Biochemist: The target is a DUF1798 family protein from Bacillaceae, with this sequence: MDKSFILEQTKKLIEYNHRADEIFEQVKAEGKERDFYSEVKPFADDVHLLAREWAEAVKSWMKVESLSYLYPLQVDQAADNISNVAIQAFYPKTSLSRFKSHVQSVEFTLQNILREAERKLK

The binder is an antibody Fv, numbered sequentially along each chain, and it starts as: VH: EVQLQQSGPELVKPGASVKISCKASGYTFTDYYMNWVKQSPEKSLEWIGEMNPDNGKTTYNQNFKAKATLTVDQSSSTAYMQLKSLTSEDSAVYYCARDIDPSTGFAGHSLGVWGTGTTVTVSS VL: DIQMTQSPASLSASVGATVTITCRTSENIYILLAWYQQRQGKSPQLLVYAMKNLEDGVPSRFSGSGSGTQYSLKINSLQSEDVARYYCQHKINGVLTFGGGTQLEIK

Predicted complex (target, then binder):
Amino acid sequence: MDKSFILEQTKKLIEYNHRADEIFEQVKAEGKERDFYSEVKPFADDVHLLAREWAEAVKSWMKVESLSYLYPLQVDQAADNISNVAIQAFYPKTSLSRFKSHVQSVEFTLQNILREAERKLK
Amino acid sequence: EVQLQQSGPELVKPGASVKISCKASGYTFTDYYMNWVKQSPEKSLEWIGEMNPDNGKTTYNQNFKAKATLTVDQSSSTAYMQLKSLTSEDSAVYYCARDIDPSTGFAGHSLGVWGTGTTVTVSS
Amino acid sequence: DIQMTQSPASLSASVGATVTITCRTSENIYILLAWYQQRQGKSPQLLVYAMKNLEDGVPSRFSGSGSGTQYSLKINSLQSEDVARYYCQHKINGVLTFGGGTQLEIK
């Protein structure tokens, strides 16, 4: 498994997580749902594809490397959470506190995997 | 306990109007969108529209814009739907339904609490 | 508009069986799908929201899932009180749309 691929994809997911948070701030302030076809679906498609590919790559990496305090379940949970966050961000009725909690949880897991990927590439 | 109590059955003539009530209790009426749904005798469900009880803003299914008018009375925590120019096609059970609890994180996507239903029968 | 087809229209199974009701969409709608149960003579009740989350009080033998354009409600260990009509629902661009329904009966 290409470790630099995992590093790049983890960085990209972090970017998506930050973008979802920015979108939600705008959507919440505006108070209007965004168009599903032109805004929600294109972003969700990109995030879901990357999250799925990333999760499979990381889990394959974990079979050949010992990663401290990381389990396949956490990888699947992060992929699922960022995929849901990518949808929820576009709806002003989404709970602010729950959304921020999910963004923070995804960020924590992605940053941990990023640090392990950086360390093990040496 | 959250409850949506609807008015009783209506037997009406073609061309008439009917106004159905939905009295909410057990929660803060203005915090949740109220929806209305038609169930045909064939059991199909059709969404009629939604109403924000806090500011009166409505969104209608285009198929019902000429048929239904949604209103609220905040002081009595009661939502209303008026159906006009009734025909036999309007014979159905009508439900009010409240938005899912916002604490789920998915407010606005599904209908968490349903009213008791009001049967409207239009006969000549 | 996103087309939605619910199947089967009716279903008969024995107590203890596992049954699956399917809702197919013309496009991937991700988590934007819910499931409702309506027992005879009663109002509909929310079972599953956002594709896979059980509403409070719903038995764990119910589960929701989705992949691509196919969404499923699964009932494990079917019980006699599960006799009901089931509906899927999506909400896209502010419009709520229901599936045609599935009538579940016990053999």

Where does it sit?

Structural biologist: On a patch of helices and loops. One target loop presents Asp35, Phe36 and Tyr37, and another Tyr91, Lys93 and Ser95. The helices contribute residues including Lys41, Asp45, Ile87 and Arg98. Every structure and binding effect here, however plausible, is predicted rather than measured.

Biochemist: How does the first round, light-chain Y30W/G94I, fare?

Structural biologist: It is strongly disfavored by the calculation. Light-chain Tyr30, in CDR-L1, lies against target Ala44, Asp45, His48 and Ile87 and hydrogen-bonds to Asp45, while Gly94 in CDR-L3 grazes target Glu33. The variant cannot be placed reliably. Both swaps add bulk, so crowding is possible, but neither can be singled out.

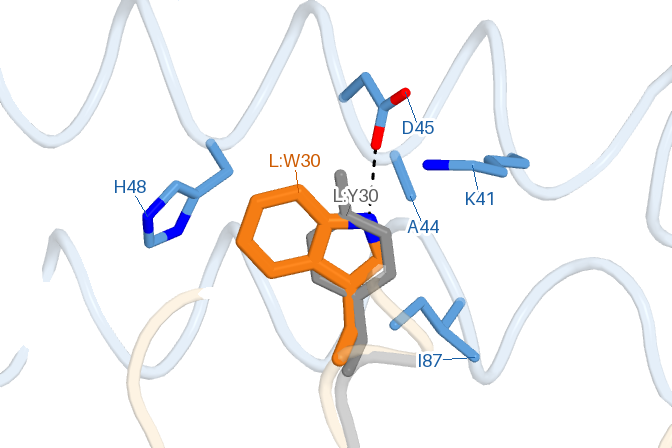
Light-chain Y30W near target Lys41, Ala44, Asp45, His48 and Ile87, with the old side chain gray, the new one orange and target residues blue. Only one of the repeated predictions is pictured each time, with dashes for its possible hydrogen bonds; some don't hold up in repeat predictions, and the text doesn't count them.

Biochemist: Back on the starting design, what about light-chain L32R?

Structural biologist: The calculation heavily disfavors it. Light-chain Leu32 nestles against target Phe36, Ile87 and Tyr91, and with arginine no dependable arrangement emerges. A long, charged side chain probably suits that hydrophobic cluster poorly.

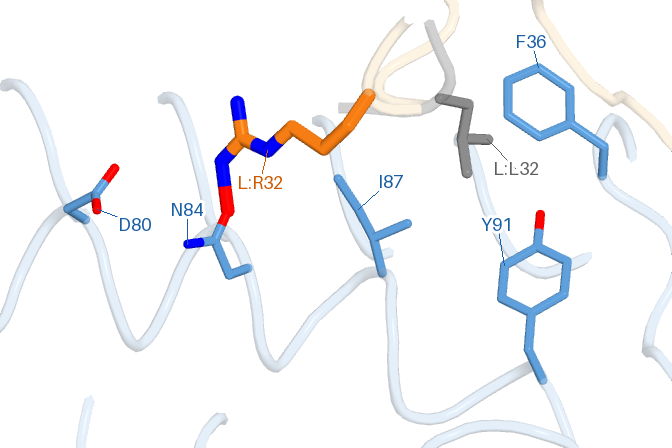
Light-chain L32R with target Phe36, Asp80, Asn84, Ile87 and Tyr91.

Biochemist: And heavy-chain G108Y/light-chain N93V?

Structural biologist: Also strongly disfavored. Heavy-chain Gly108, in CDR-H3, only brushes target Lys93, whereas light-chain Asn93 hydrogen-bonds to target Asp35 and the backbone of Phe36. A valine side chain cannot make those bonds, though the new tyrosine could also be responsible. The variant's placement is too uncertain to tell.

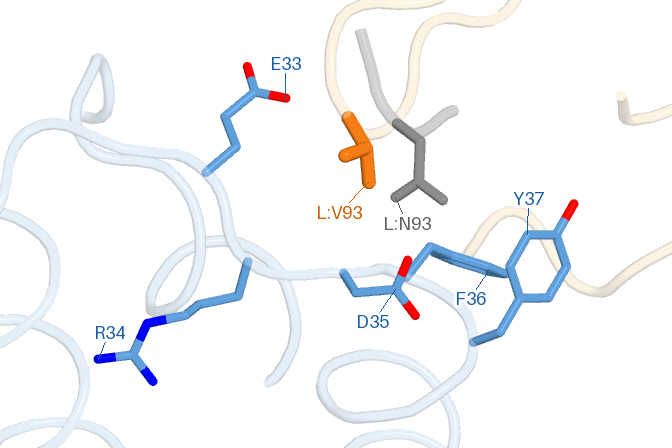
Light-chain N93V, overlaid on the earlier design's pose, beside target Asp35, Phe36 and Tyr37.

Biochemist: What does heavy-chain A107I do?

Structural biologist: It is favored by the calculation and becomes the baseline for further swaps. This CDR-H3 alanine rests against target Lys93, while the isoleucine meets target Tyr91. The larger hydrophobic side chain plausibly helps by reaching the aromatic ring.

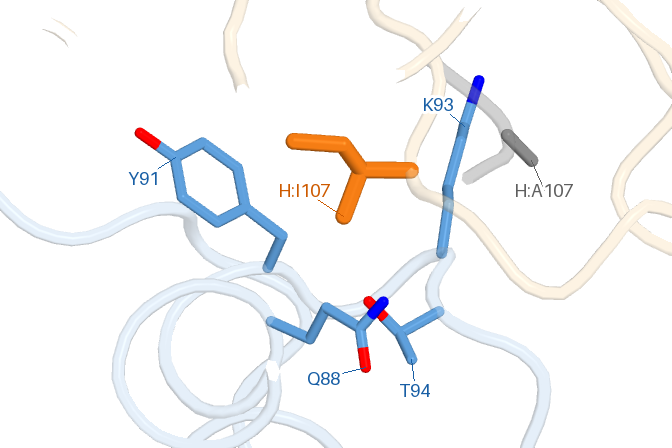
Heavy-chain A107I with target Gln88, Tyr91, Lys93 and Thr94.

Biochemist: How about light-chain G94R?

Structural biologist: That is disfavored by a wide margin. The glycine skims target Glu33, so arginine might seem to offer a salt bridge, yet the model finds no convincing complex. Both replacements at this position occur in poor variants, suggesting that the loop needs glycine's small size or backbone freedom.

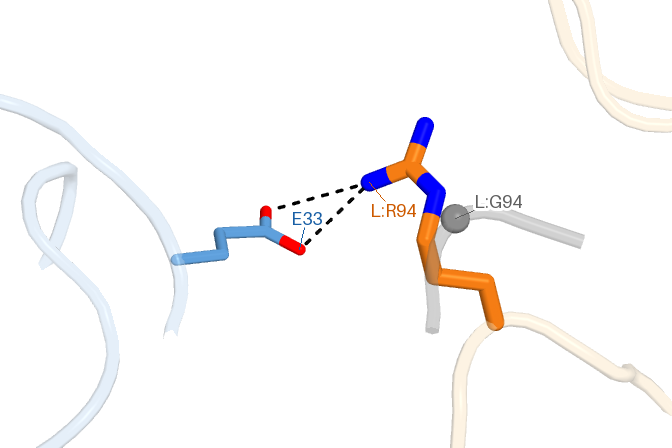
Light-chain G94R beside target Glu33.

Biochemist: What happens with light-chain I31V/N93T?

Structural biologist: The pair is strongly disfavored. In the baseline, light-chain Ile31 leans on target Ile87, and light-chain Asn93 bonds to target Asp35 and Phe36. Valine trims the hydrophobic side chain, and threonine, though polar, may lack asparagine's reach. Either could matter, and the new contacts cannot be read reliably.

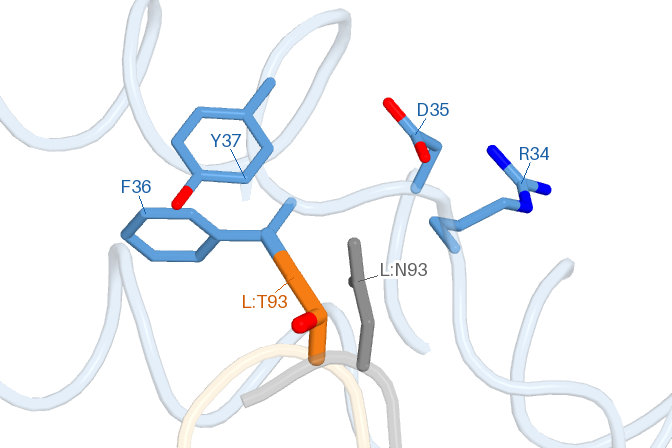
Light-chain N93T with target Arg34, Asp35, Phe36 and Tyr37.

Biochemist: And heavy-chain H109T/light-chain I92V?

Structural biologist: The calculation sharply disfavors it. Light-chain Ile92 touches target Phe36 and Tyr37, but valine keeps only Phe36, while light-chain Glu27 picks up a contact with Tyr37. Heavy-chain His109 has no consistent target contact in this baseline, nor does its replacement. The cost may lie in reduced packing or in an indirect effect on CDR-H3.

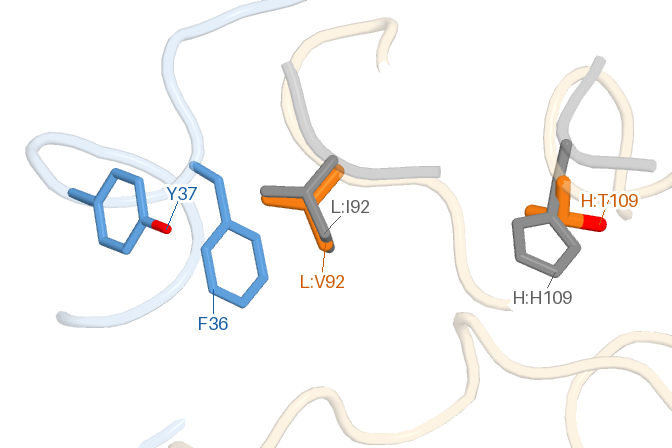
Light-chain I92V and heavy-chain H109T, shown with target Phe36 and Tyr37.

Biochemist: What about light-chain I31A alone?

Structural biologist: It is heavily disfavored. Alanine removes most of the side chain that meets target Ile87, and the binder no longer has a well-defined position. As a lone swap, it suggests that hydrophobic bulk matters here.

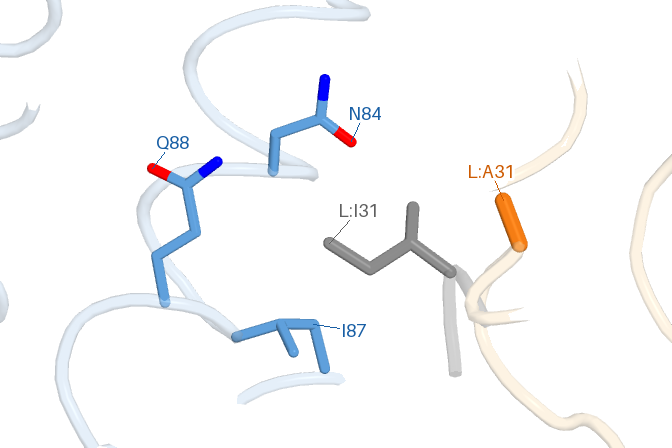
Light-chain I31A near target Asn84, Ile87 and Gln88.

Biochemist: And light-chain N93Y alone?

Structural biologist: Strongly disfavored, so the baseline still carries only heavy-chain A107I. No trustworthy complex emerges, and this time replacing the asparagine is enough by itself. I infer that its compact amide fits target Asp35 and the Phe36 backbone in a way that tyrosine, valine and threonine do not.

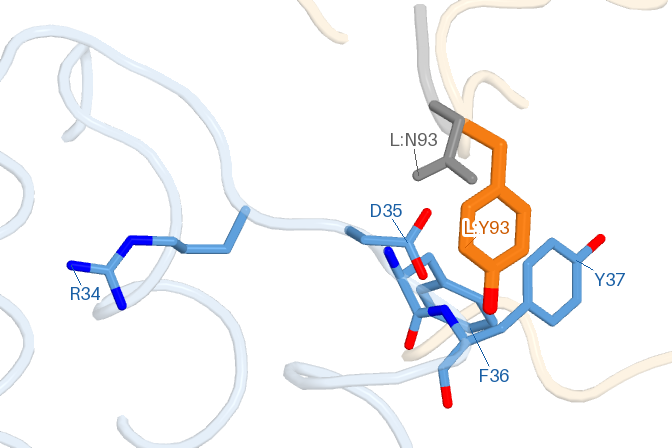
Light-chain N93Y, overlaid on the earlier design's pose, with target Arg34, Asp35, Phe36 and Tyr37.

Biochemist: How does the round with heavy-chain S103P/T104D go?

Structural biologist: The calculation favors it, and both swaps join the baseline. Heavy-chain Ser103 has a backbone hydrogen bond to target Arg98, which proline only grazes in this model. Heavy-chain Thr104 brushes Arg98, and the aspartate lightly touches target Gln88, Arg98 and His102. Next door, heavy-chain Gly105 gains a backbone-to-backbone hydrogen bond with target Ser95. Proline may set the loop's shape, and a negative charge may suit the nearby arginine, but their contributions cannot be separated.

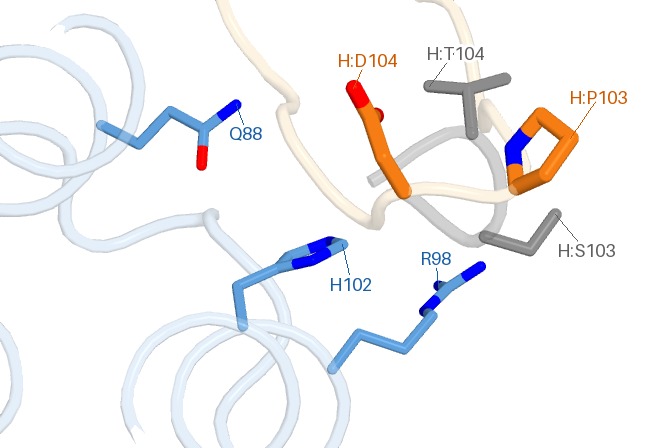
Heavy-chain S103P/T104D, with the old binder overlaid on the new pose, near target Gln88, Arg98 and His102.

Biochemist: What does heavy-chain H109T/light-chain I92V do on this baseline?

Structural biologist: It is again strongly disfavored. Now valine keeps both target Phe36 and Tyr37, and heavy-chain position 109 still lacks a stable contact. The losses are elsewhere: heavy-chain Gly105 with target Ser95, light-chain Ile2 with target Phe36, and light-chain Glu27 with target Lys41. Losing the Tyr37 contact therefore cannot explain both rounds; the pair may shift how the binder sits.

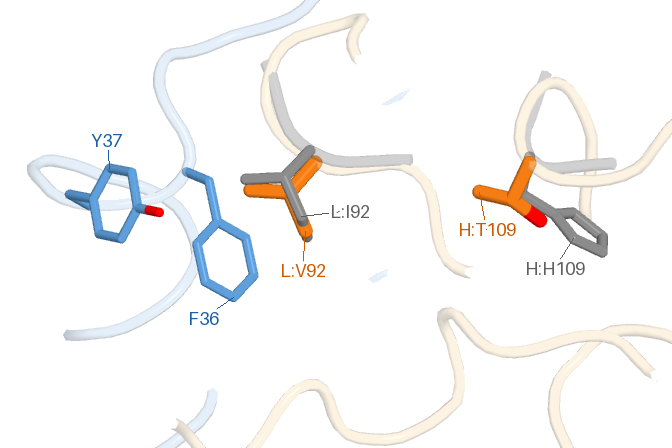
Target Phe36 and Tyr37, shown with light-chain I92V and heavy-chain H109T.

Biochemist: What about heavy-chain Y33F/light-chain Y30F?

Structural biologist: That is favored, and both swaps carry forward. Each removes a hydroxyl and keeps the ring. Heavy-chain Phe33, in CDR-H1, stays against target Lys93. Light-chain Phe30 gives up the hydrogen bond to target Asp45 and the contact with His48, still touches Ala44, Asp45 and Ile87, and adds Phe36 and Lys41. Heavy-chain His109 also regains a contact with target Tyr91 seen in the starting design. Better ring packing may outweigh the lost bond, though neither swap is isolated.

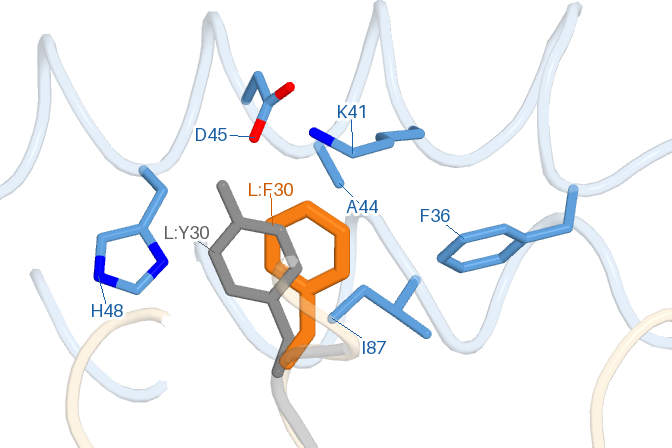
Light-chain Y30F among target Phe36, Lys41, Ala44, Asp45, His48 and Ile87.

Biochemist: And heavy-chain F33Y/P102F?

Structural biologist: It is disfavored, though less severely than the other rejected variants. The restored tyrosine makes only glancing contact with target Lys93. Heavy-chain Pro102 has a backbone hydrogen bond to target Arg98, whereas phenylalanine there lies against target Lys93 instead. The lost bond, or competition between the rings for that lysine, could explain it.

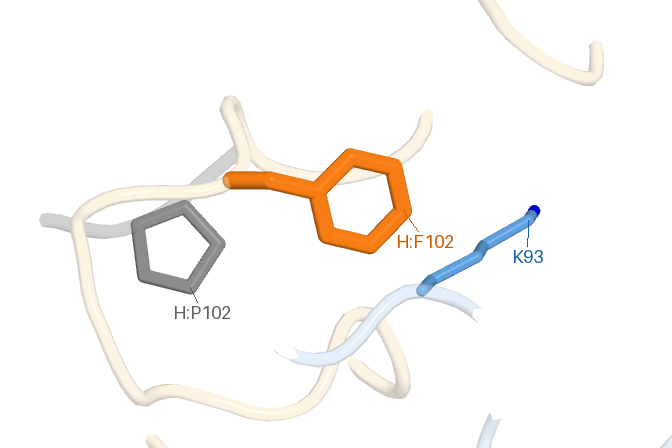
Heavy-chain P102F, with the old binder overlaid on the new pose, beside target Lys93.

Biochemist: How does heavy-chain P103V/light-chain N93Q fare?

Structural biologist: The calculation strongly disfavors it. In this baseline, heavy-chain Pro103 has a backbone hydrogen bond to target Arg98, and light-chain Asn93 rests against target Phe36 while keeping its hydrogen bonds. The variant's position is unresolved. Glutamine retains the amide but may hold it too far out, and losing proline may loosen CDR-H3.

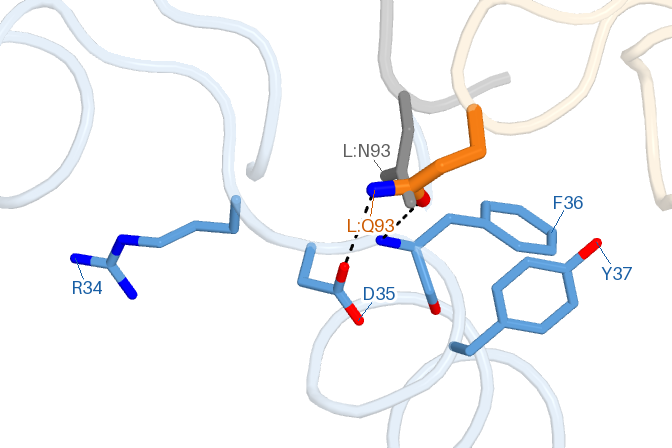
Light-chain N93Q near target Arg34, Asp35, Phe36 and Tyr37.

Biochemist: Which design comes out best overall?

Structural biologist: The one with heavy-chain Y33F/S103P/T104D/A107I and light-chain Y30F. It is strongly favored over the start, and its interface is predicted with confidence. Its sequence is: VH: EVQLQQSGPELVKPGASVKISCKASGYTFTDYFMNWVKQSPEKSLEWIGEMNPDNGKTTYNQNFKAKATLTVDQSSSTAYMQLKSLTSEDSAVYYCARDIDPPDGFIGHSLGVWGTGTTVTVSS VL: DIQMTQSPASLSASVGATVTITCRTSENIFILLAWYQQRQGKSPQLLVYAMKNLEDGVPSRFSGSGSGTQYSLKINSLQSEDVARYYCQHKINGVLTFGGGTQLEIK

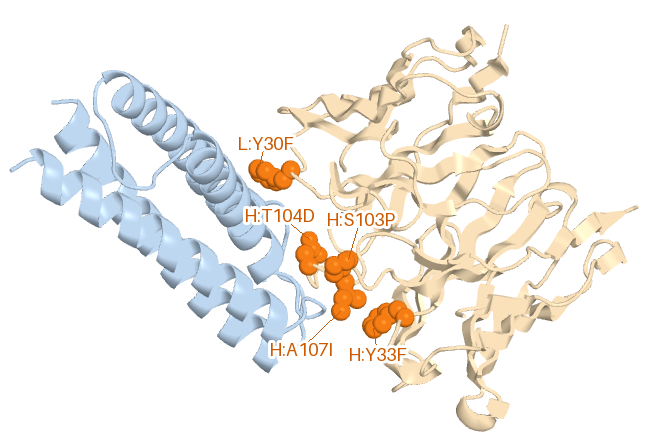
The whole final complex, with the target pale blue, the binder pale orange and side chains that differ from the start as orange spheres.

Biochemist: So what does this target want from a binder?

Structural biologist: On the light chain, the predictions favor close hydrophobic cover for target Phe36, Ile87 and Tyr91, supplied by Phe30, Ile31, Leu32 and Ile92. They also favor keeping light-chain Asn93, for its bonds to target Asp35 and Phe36, and the glycine that follows it.

On the heavy chain, they favor Phe33 and Ile107, both against target Lys93 in the final model. They also favor a CDR-H3 stretch of Pro102, Pro103, Asp104 and Gly105, which makes backbone hydrogen bonds to target Arg98, His102 and Ser95. Other modelled contacts go untested: heavy-chain Phe106 meets target Gln88 and Tyr91, and salt bridges link heavy-chain Glu50 and Asp99 to target Lys93, heavy-chain Asp101 to target Arg98, and light-chain Lys52 to target Asp80.

The predictions argue against shrinking light-chain Ile31, putting arginine in place of light-chain Leu32, replacing light-chain Asn93 or adding bulk at light-chain Gly94. They also disfavor the mild-looking heavy-chain H109T/light-chain I92V, although for any paired swaps the evidence applies to the pair.